Biochemist: This site on the DUF5666 domain-containing protein mixes acidic side chains with small nonpolar and aromatic ones, spread over strands and loops. How does a helical minibinder cover the nonpolar patches without stranding a charge?

The target: MKTKLAVAGLLLVCWPLAAHHGTGTYDSTKSVTLSGTVTEFAYTNPHAALYFDVKDAKGKVVNWAIEMNSPGVLTRAGWNKRTFKAGDQITITVRPAKAGTPVGLINRAQPVIVNGKQVLSGDRTANAID

The 88-residue starting binder: NPEEEESEKMAREAAALLQEAVRLLSEALNNPDADLDEIEEKLNQALDRLVEIVGKEKDPKLRRQNMQILGTVRSLLQEVRALREARQ

Structural biologist: Every structure and binding effect here comes from prediction, not laboratory measurement. Initially, the binder's second helix sets Asp48, Val51 and Val54 against a surface formed by target Thr25, Tyr26 and Val103. Its third helix lays Met67 across the strands, while Arg64 and Arg74 form salt bridges with target Glu40 and Glu67, respectively.

Biochemist: In the first round, does V51F outperform the starting design?

Structural biologist: No, it is predicted to underperform. Binder Val51 rests on target Thr25, Tyr26 and Val103. Phenylalanine keeps these and adds Gly24 and Ala97, but the binder shifts, loosening its Leu70 from target Glu67 and its Arg74 from His47. The ring probably needs too much room, so valine stays.

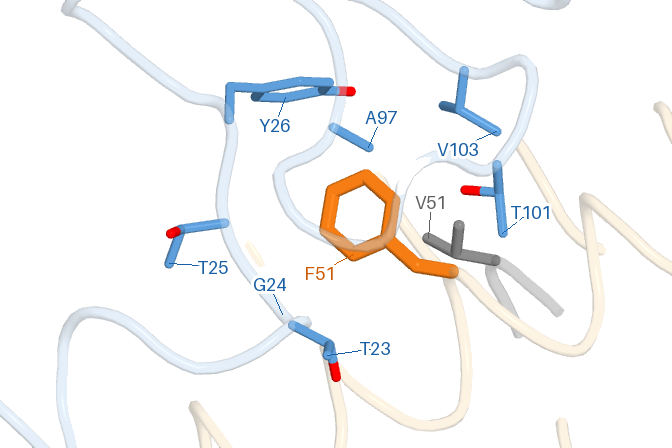
V51F near target Thr25, Tyr26 and Val103, with the old side chain gray, the new one orange and target residues blue. In every panel, a dashed line is a polar contact in that particular model; some don't hold up in repeat predictions, and the text doesn't count them.

Biochemist: Do R63L, G71Q and R74F together hurt or help?

Structural biologist: They hurt predicted binding badly, leaving no reliable placement. Binder Arg63 normally hydrogen-bonds to target Asn63, Arg74 pairs with Glu67, and Gly71 just skims Pro46 and His47. Leucine and phenylalanine cannot supply those polar bonds, though no single replacement can be blamed.

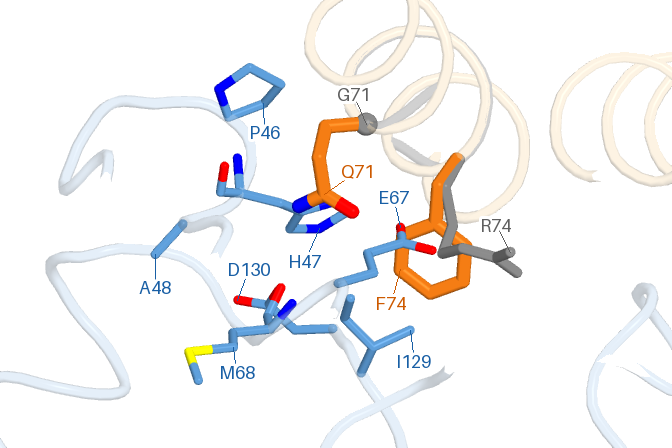
R74F and G71Q laid onto the earlier pose, near target Pro46, His47 and Glu67.

Biochemist: How does predicted affinity change with D48L?

Structural biologist: It rises. Binder Asp48 hydrogen-bonds to the backbone of target Thr25; leucine gives up that bond but still lies against the threonine, and is probably cheaper to bury than a carboxylate. Binder Arg74 also gains a hydrogen bond to Thr25 and a salt bridge to Asp130, while binder Gln78 trades contact with Asp130 for a bond to the Ile129 backbone. This becomes the best design so far.

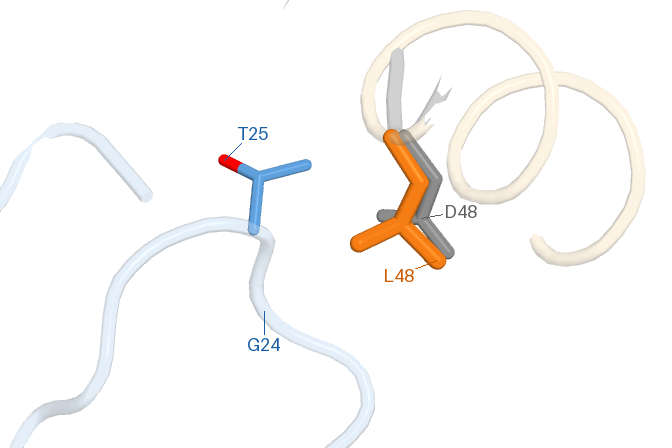
D48L beside target Gly24 and Thr25.

Biochemist: Does G71D make it a weaker binder?

Structural biologist: Yes, far weaker in the prediction, with no dependable binding mode. Binder Gly71 sits just off target Pro46, His47 and Glu67. Aspartate would put a negative charge near that glutamate, so repulsion is a plausible cause.

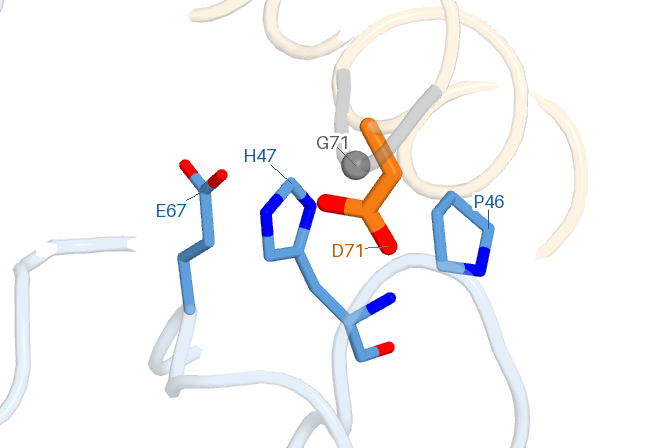
G71D near target Pro46, His47 and Glu67.

Biochemist: Does combining N44R, M67W and R74V beat the best design so far?

Structural biologist: No, it is predicted to fall far short, and its position becomes uncertain. Binder Asn44 only grazes target Thr23 and Thr25, but Met67 lies on Ala65 and Glu67, where rigid tryptophan may fit poorly. Valine also removes both salt bridges of binder Arg74. These effects cannot be separated.

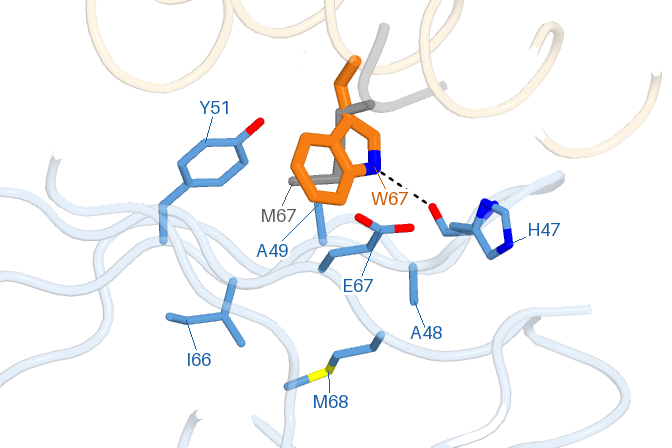
M67W among target Ala49, Tyr51, Ile66 and Glu67.

Biochemist: Say whether L48S, R64H and L70H hurt or help.

Structural biologist: Together they greatly hurt modelled binding. Binder Ser48 scarcely reaches target Thr25, which leucine covers. His64 trades the Glu40 salt bridge for packing and a hydrogen bond with target Tyr51. Binder His70 touches Tyr26 and hydrogen-bonds to Glu67, where leucine simply packs, and Arg74 loses its bond to Thr25. The new bonds apparently cannot repay the losses.

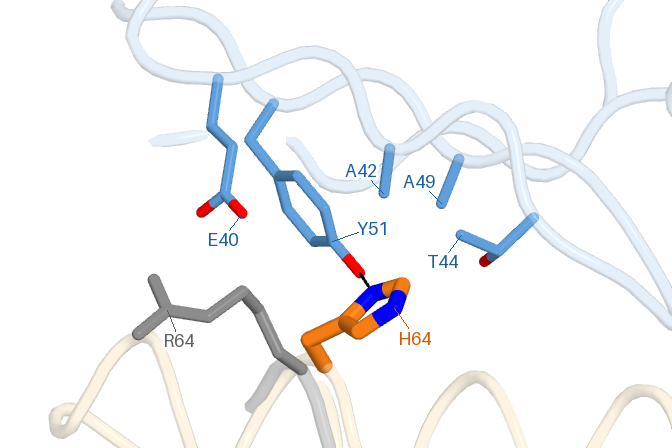
R64H near target Glu40 and Tyr51.

Biochemist: What happens to predicted affinity with L48F, R63K and L70P?

Structural biologist: It falls sharply, and no trustworthy arrangement emerges. The original binder residues contact target Thr25, Asn63 and Glu67, respectively. Proline is my suspect, since it lacks a backbone amide hydrogen and can kink the third helix, but it is not tested alone.

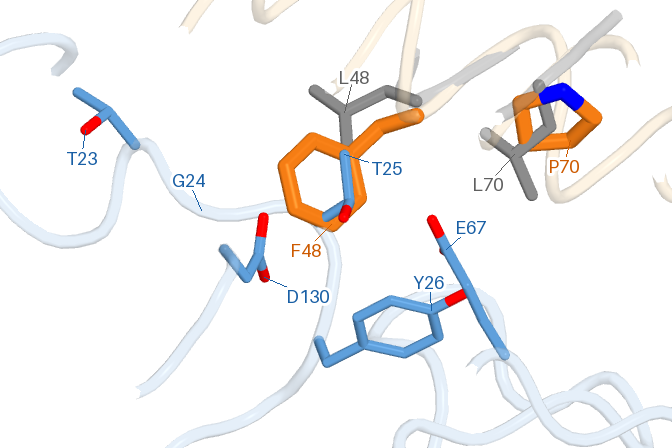
L48F and L70P laid onto the earlier pose, near target Thr25, Tyr26 and Glu67.

Biochemist: Do R63K and R64K weaken binding?

Structural biologist: No, they are predicted to strengthen it. Binder Lys63 keeps arginine's hydrogen bonds to target Asn63, and Lys64 keeps the salt bridge to Glu40. Both now also lean on target Tyr51, suggesting that their slim chains suit the ring while preserving the charge. The pair joins Leu48 in the best design so far.

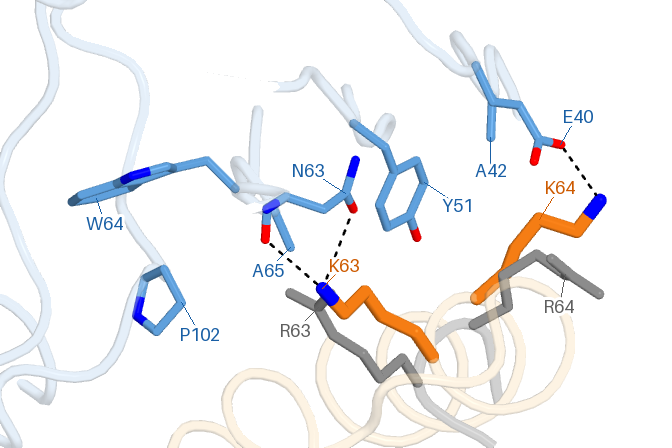
R63K and R64K near target Glu40, Tyr51 and Asn63.

Biochemist: Is the M67R and R74N variant an improvement?

Structural biologist: No, it is predicted to do far worse and cannot be placed with confidence. Binder Met67 covers target Ala49, Tyr51, Ala65, Ile66 and Glu67, a largely nonpolar bed that may suit arginine poorly. Meanwhile, neutral Asn74 cannot reproduce the binder's salt bridges to Glu67 and Asp130. Either could matter.

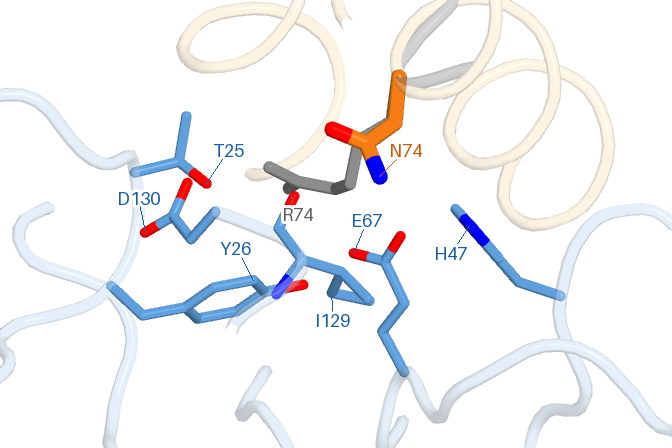
R74N laid onto the earlier pose, near target His47, Glu67 and Asp130.

Biochemist: Do Q68V, L70Y and R74Q help or hurt?

Structural biologist: They hurt considerably in the prediction. Binder Val68 loses glutamine's hydrogen bond to target Thr44. Tyr70 keeps leucine's contact with target Glu67 and adds bonds to it and Thr25. Binder Gln74 bonds to His47 and Glu67, but both salt bridges vanish and the binder moves. Neutral bonds seem a poor exchange here.

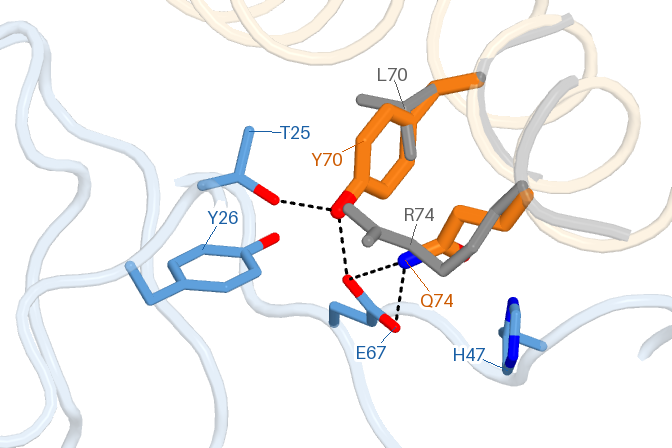
R74Q and L70Y near target Thr25, His47 and Glu67, with the old binder laid onto the new pose.

Biochemist: Describe the change in predicted affinity from E52Q with R74L.

Structural biologist: It drops steeply. Binder position 52 only brushes target Thr101 before and after. Leu74 retains packing on target Glu67 but none of arginine's polar bonds, and the binder shifts, drawing its Leu48 off Thr25. The lost arginine is the likelier cause.

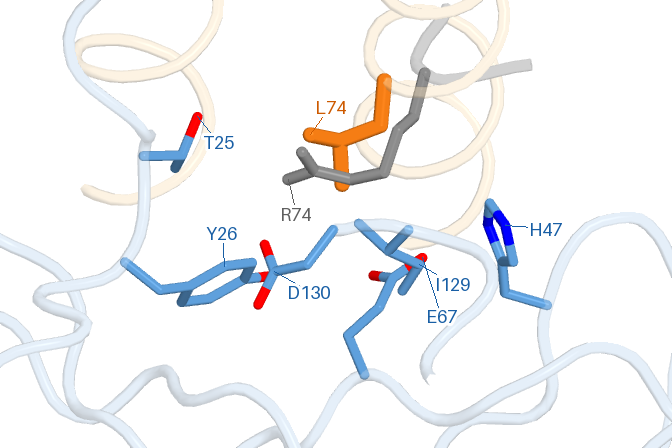
R74L near target Thr25, Glu67 and Asp130.

Biochemist: Do L47V, L48I and Q68L give a weaker binder?

Structural biologist: Yes, predicted binding is much weaker. Binder positions 47 and 48 meet target Thr25 much as before, and Val51 gains contact with Tyr26. Binder Leu68 loses the bond to Thr44, and Gln78 its bond to Ile129. Valine and isoleucine also favor helices less than leucine, but the contacts hardly explain so large a drop.

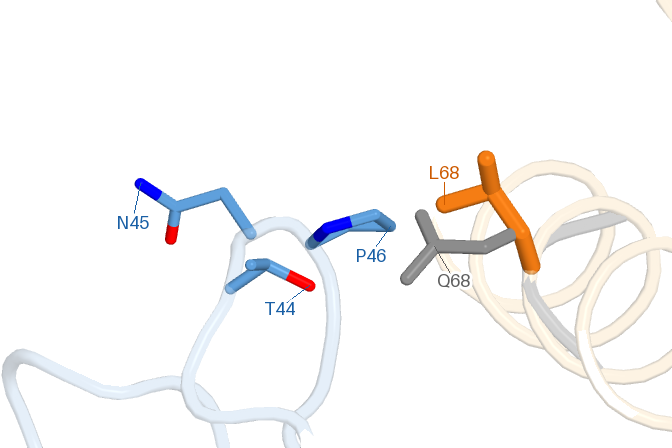
Q68L beside target Thr44, Asn45 and Pro46.

Biochemist: Does L48E with R74N outperform the best design so far?

Structural biologist: No, it is expected to bind less well. Binder Glu48 largely loses leucine's contact with target Thr25, and Asn74 offers a hydrogen bond to Glu67 in place of the salt bridges. The backbone of binder Gly71 gains a bond to His47, apparently too little compensation.

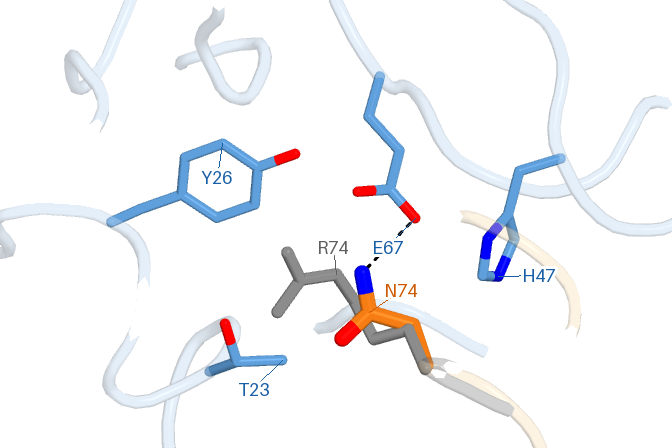
R74N near target His47 and Glu67, with the old binder laid onto the new pose.

Biochemist: Does R81Q hurt or help?

Structural biologist: It hurts predicted binding. Binder Arg81 only fringes target Asp130, and glutamine makes no lasting contact. That explains little, although opposite charges can attract without close packing. Arginine stays.

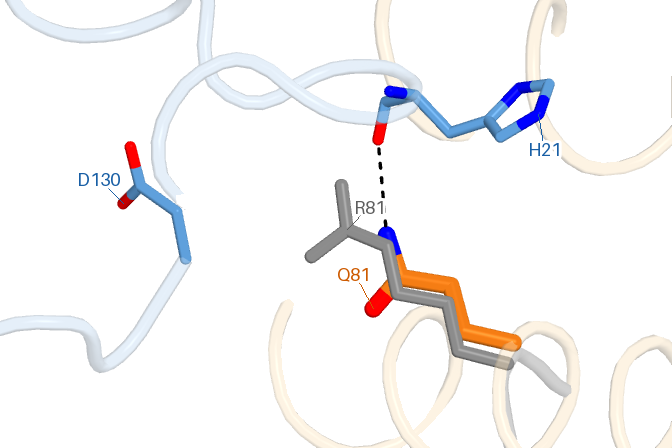
R81Q near target His21 and Asp130.

Biochemist: How does predicted affinity respond to L48Y, V51A and G71M?

Structural biologist: It rises. Binder Tyr48 lies on target Lys98 and Ala99 instead of Thr25. Ala51 gives up valine's packing on Thr25 and Val103, but its backbone hydrogen-bonds to Thr101. Binder Met71 reaches over His47, Ala49 and Glu67, apparently filling space that glycine leaves empty. Elsewhere, binder Met67 gains Val103, Lys63 leaves Tyr51, and Arg74 gains Tyr26 while losing His47 and its Thr25 bond. Credit belongs to the trio, which carries forward.

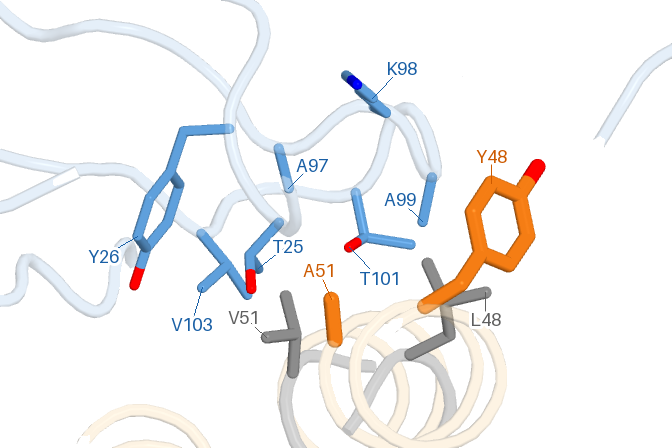
V51A and L48Y near target Thr25, Lys98, Ala99 and Thr101.

Biochemist: Does N44D weaken that design?

Structural biologist: No, predicted binding is essentially unchanged. Binder Asn44 lightly touches target Trp15 and Gly24, whereas aspartate rests on Thr23. This edge position seems tolerant of the charge, and asparagine stays.

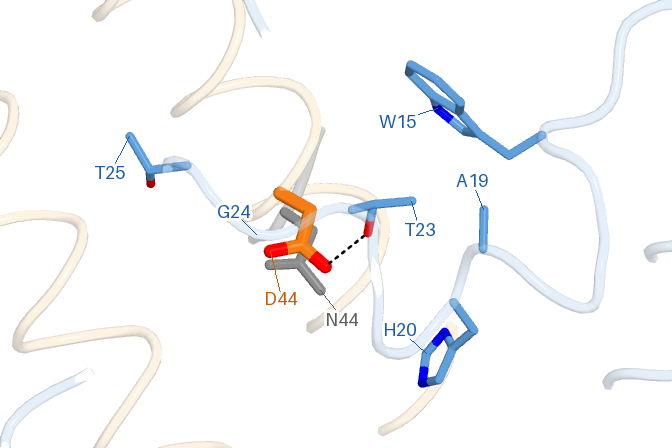
N44D near target Trp15, Thr23 and Gly24.

Biochemist: Does K64R outperform the best design so far?

Structural biologist: No, the two are predicted to be on par. Either binder side chain pairs with target Glu40 and lies on Tyr51, suggesting that a long, positive residue is what counts. Lysine stays.

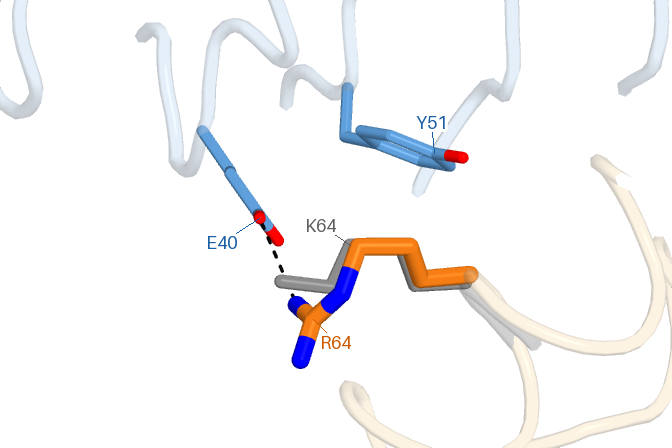
K64R beside target Glu40 and Tyr51.

Biochemist: Does Q68R hurt or help?

Structural biologist: Neither, by prediction. Binder Gln68 now only skirts the target loop from Thr44 to His47. Arginine hydrogen-bonds to Thr44 and the Asn45 backbone, but those bonds may merely replace ones to water. Glutamine stays.

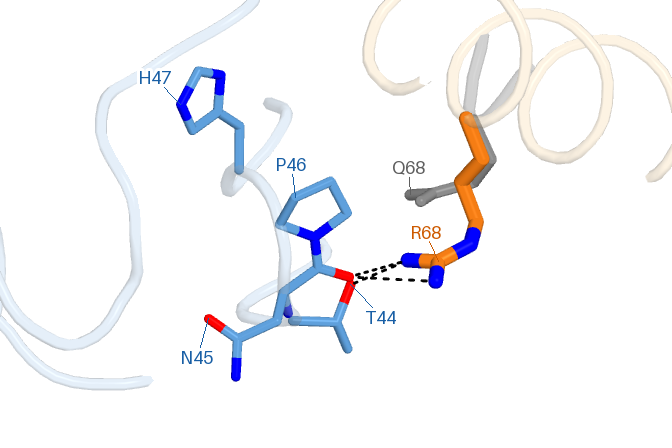
Q68R along target Thr44, Asn45, Pro46 and His47.

Biochemist: Which design is best overall?

Structural biologist: The one carrying D48Y, V51A, R63K, R64K and G71M relative to the start. It is predicted to bind far better than the starting design, with a confidently modelled interface.

Its sequence: NPEEEESEKMAREAAALLQEAVRLLSEALNNPDADLDEIEEKLNQALYRLAEIVGKEKDPKLKKQNMQILMTVRSLLQEVRALREARQ

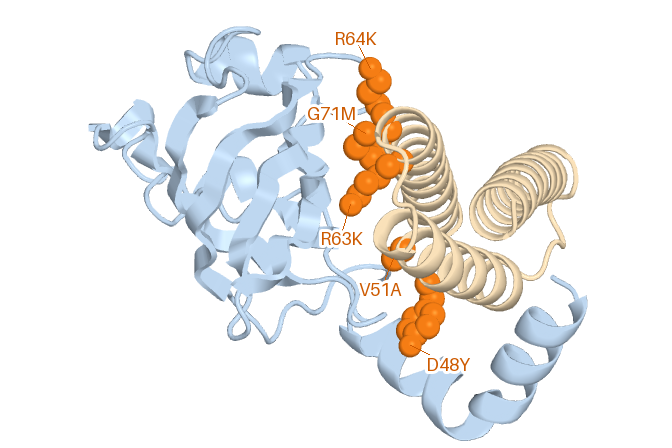
The final complex, with the target pale blue, the binder pale orange and side chains that differ from the start as orange spheres.

Biochemist: So what does this target want from a binder?

Structural biologist: The predictions favor a nonpolar center flanked by long, positive side chains. Binder Met67 and Met71 cover the strands around target Glu67. Binder Lys63 hydrogen-bonds to Asn63, lysine or arginine at 64 pairs with Glu40, and Arg74 bridges Glu67 and Asp130. Every variant lacking Arg74 fares worse, although each carries other replacements too. Arg81 is also worth keeping.

On the second helix, they favor leucine over aspartate at 48, or tyrosine there together with Ala51 and Met71, while binder Leu47 and Val54 rest on target Thr25 and Val103. They argue against phenylalanine at 51, aspartate at 71 and, less certainly, proline at 70 or tryptophan or arginine at 67. Extra hydrogen bonds at the rim bring no predicted gain by themselves.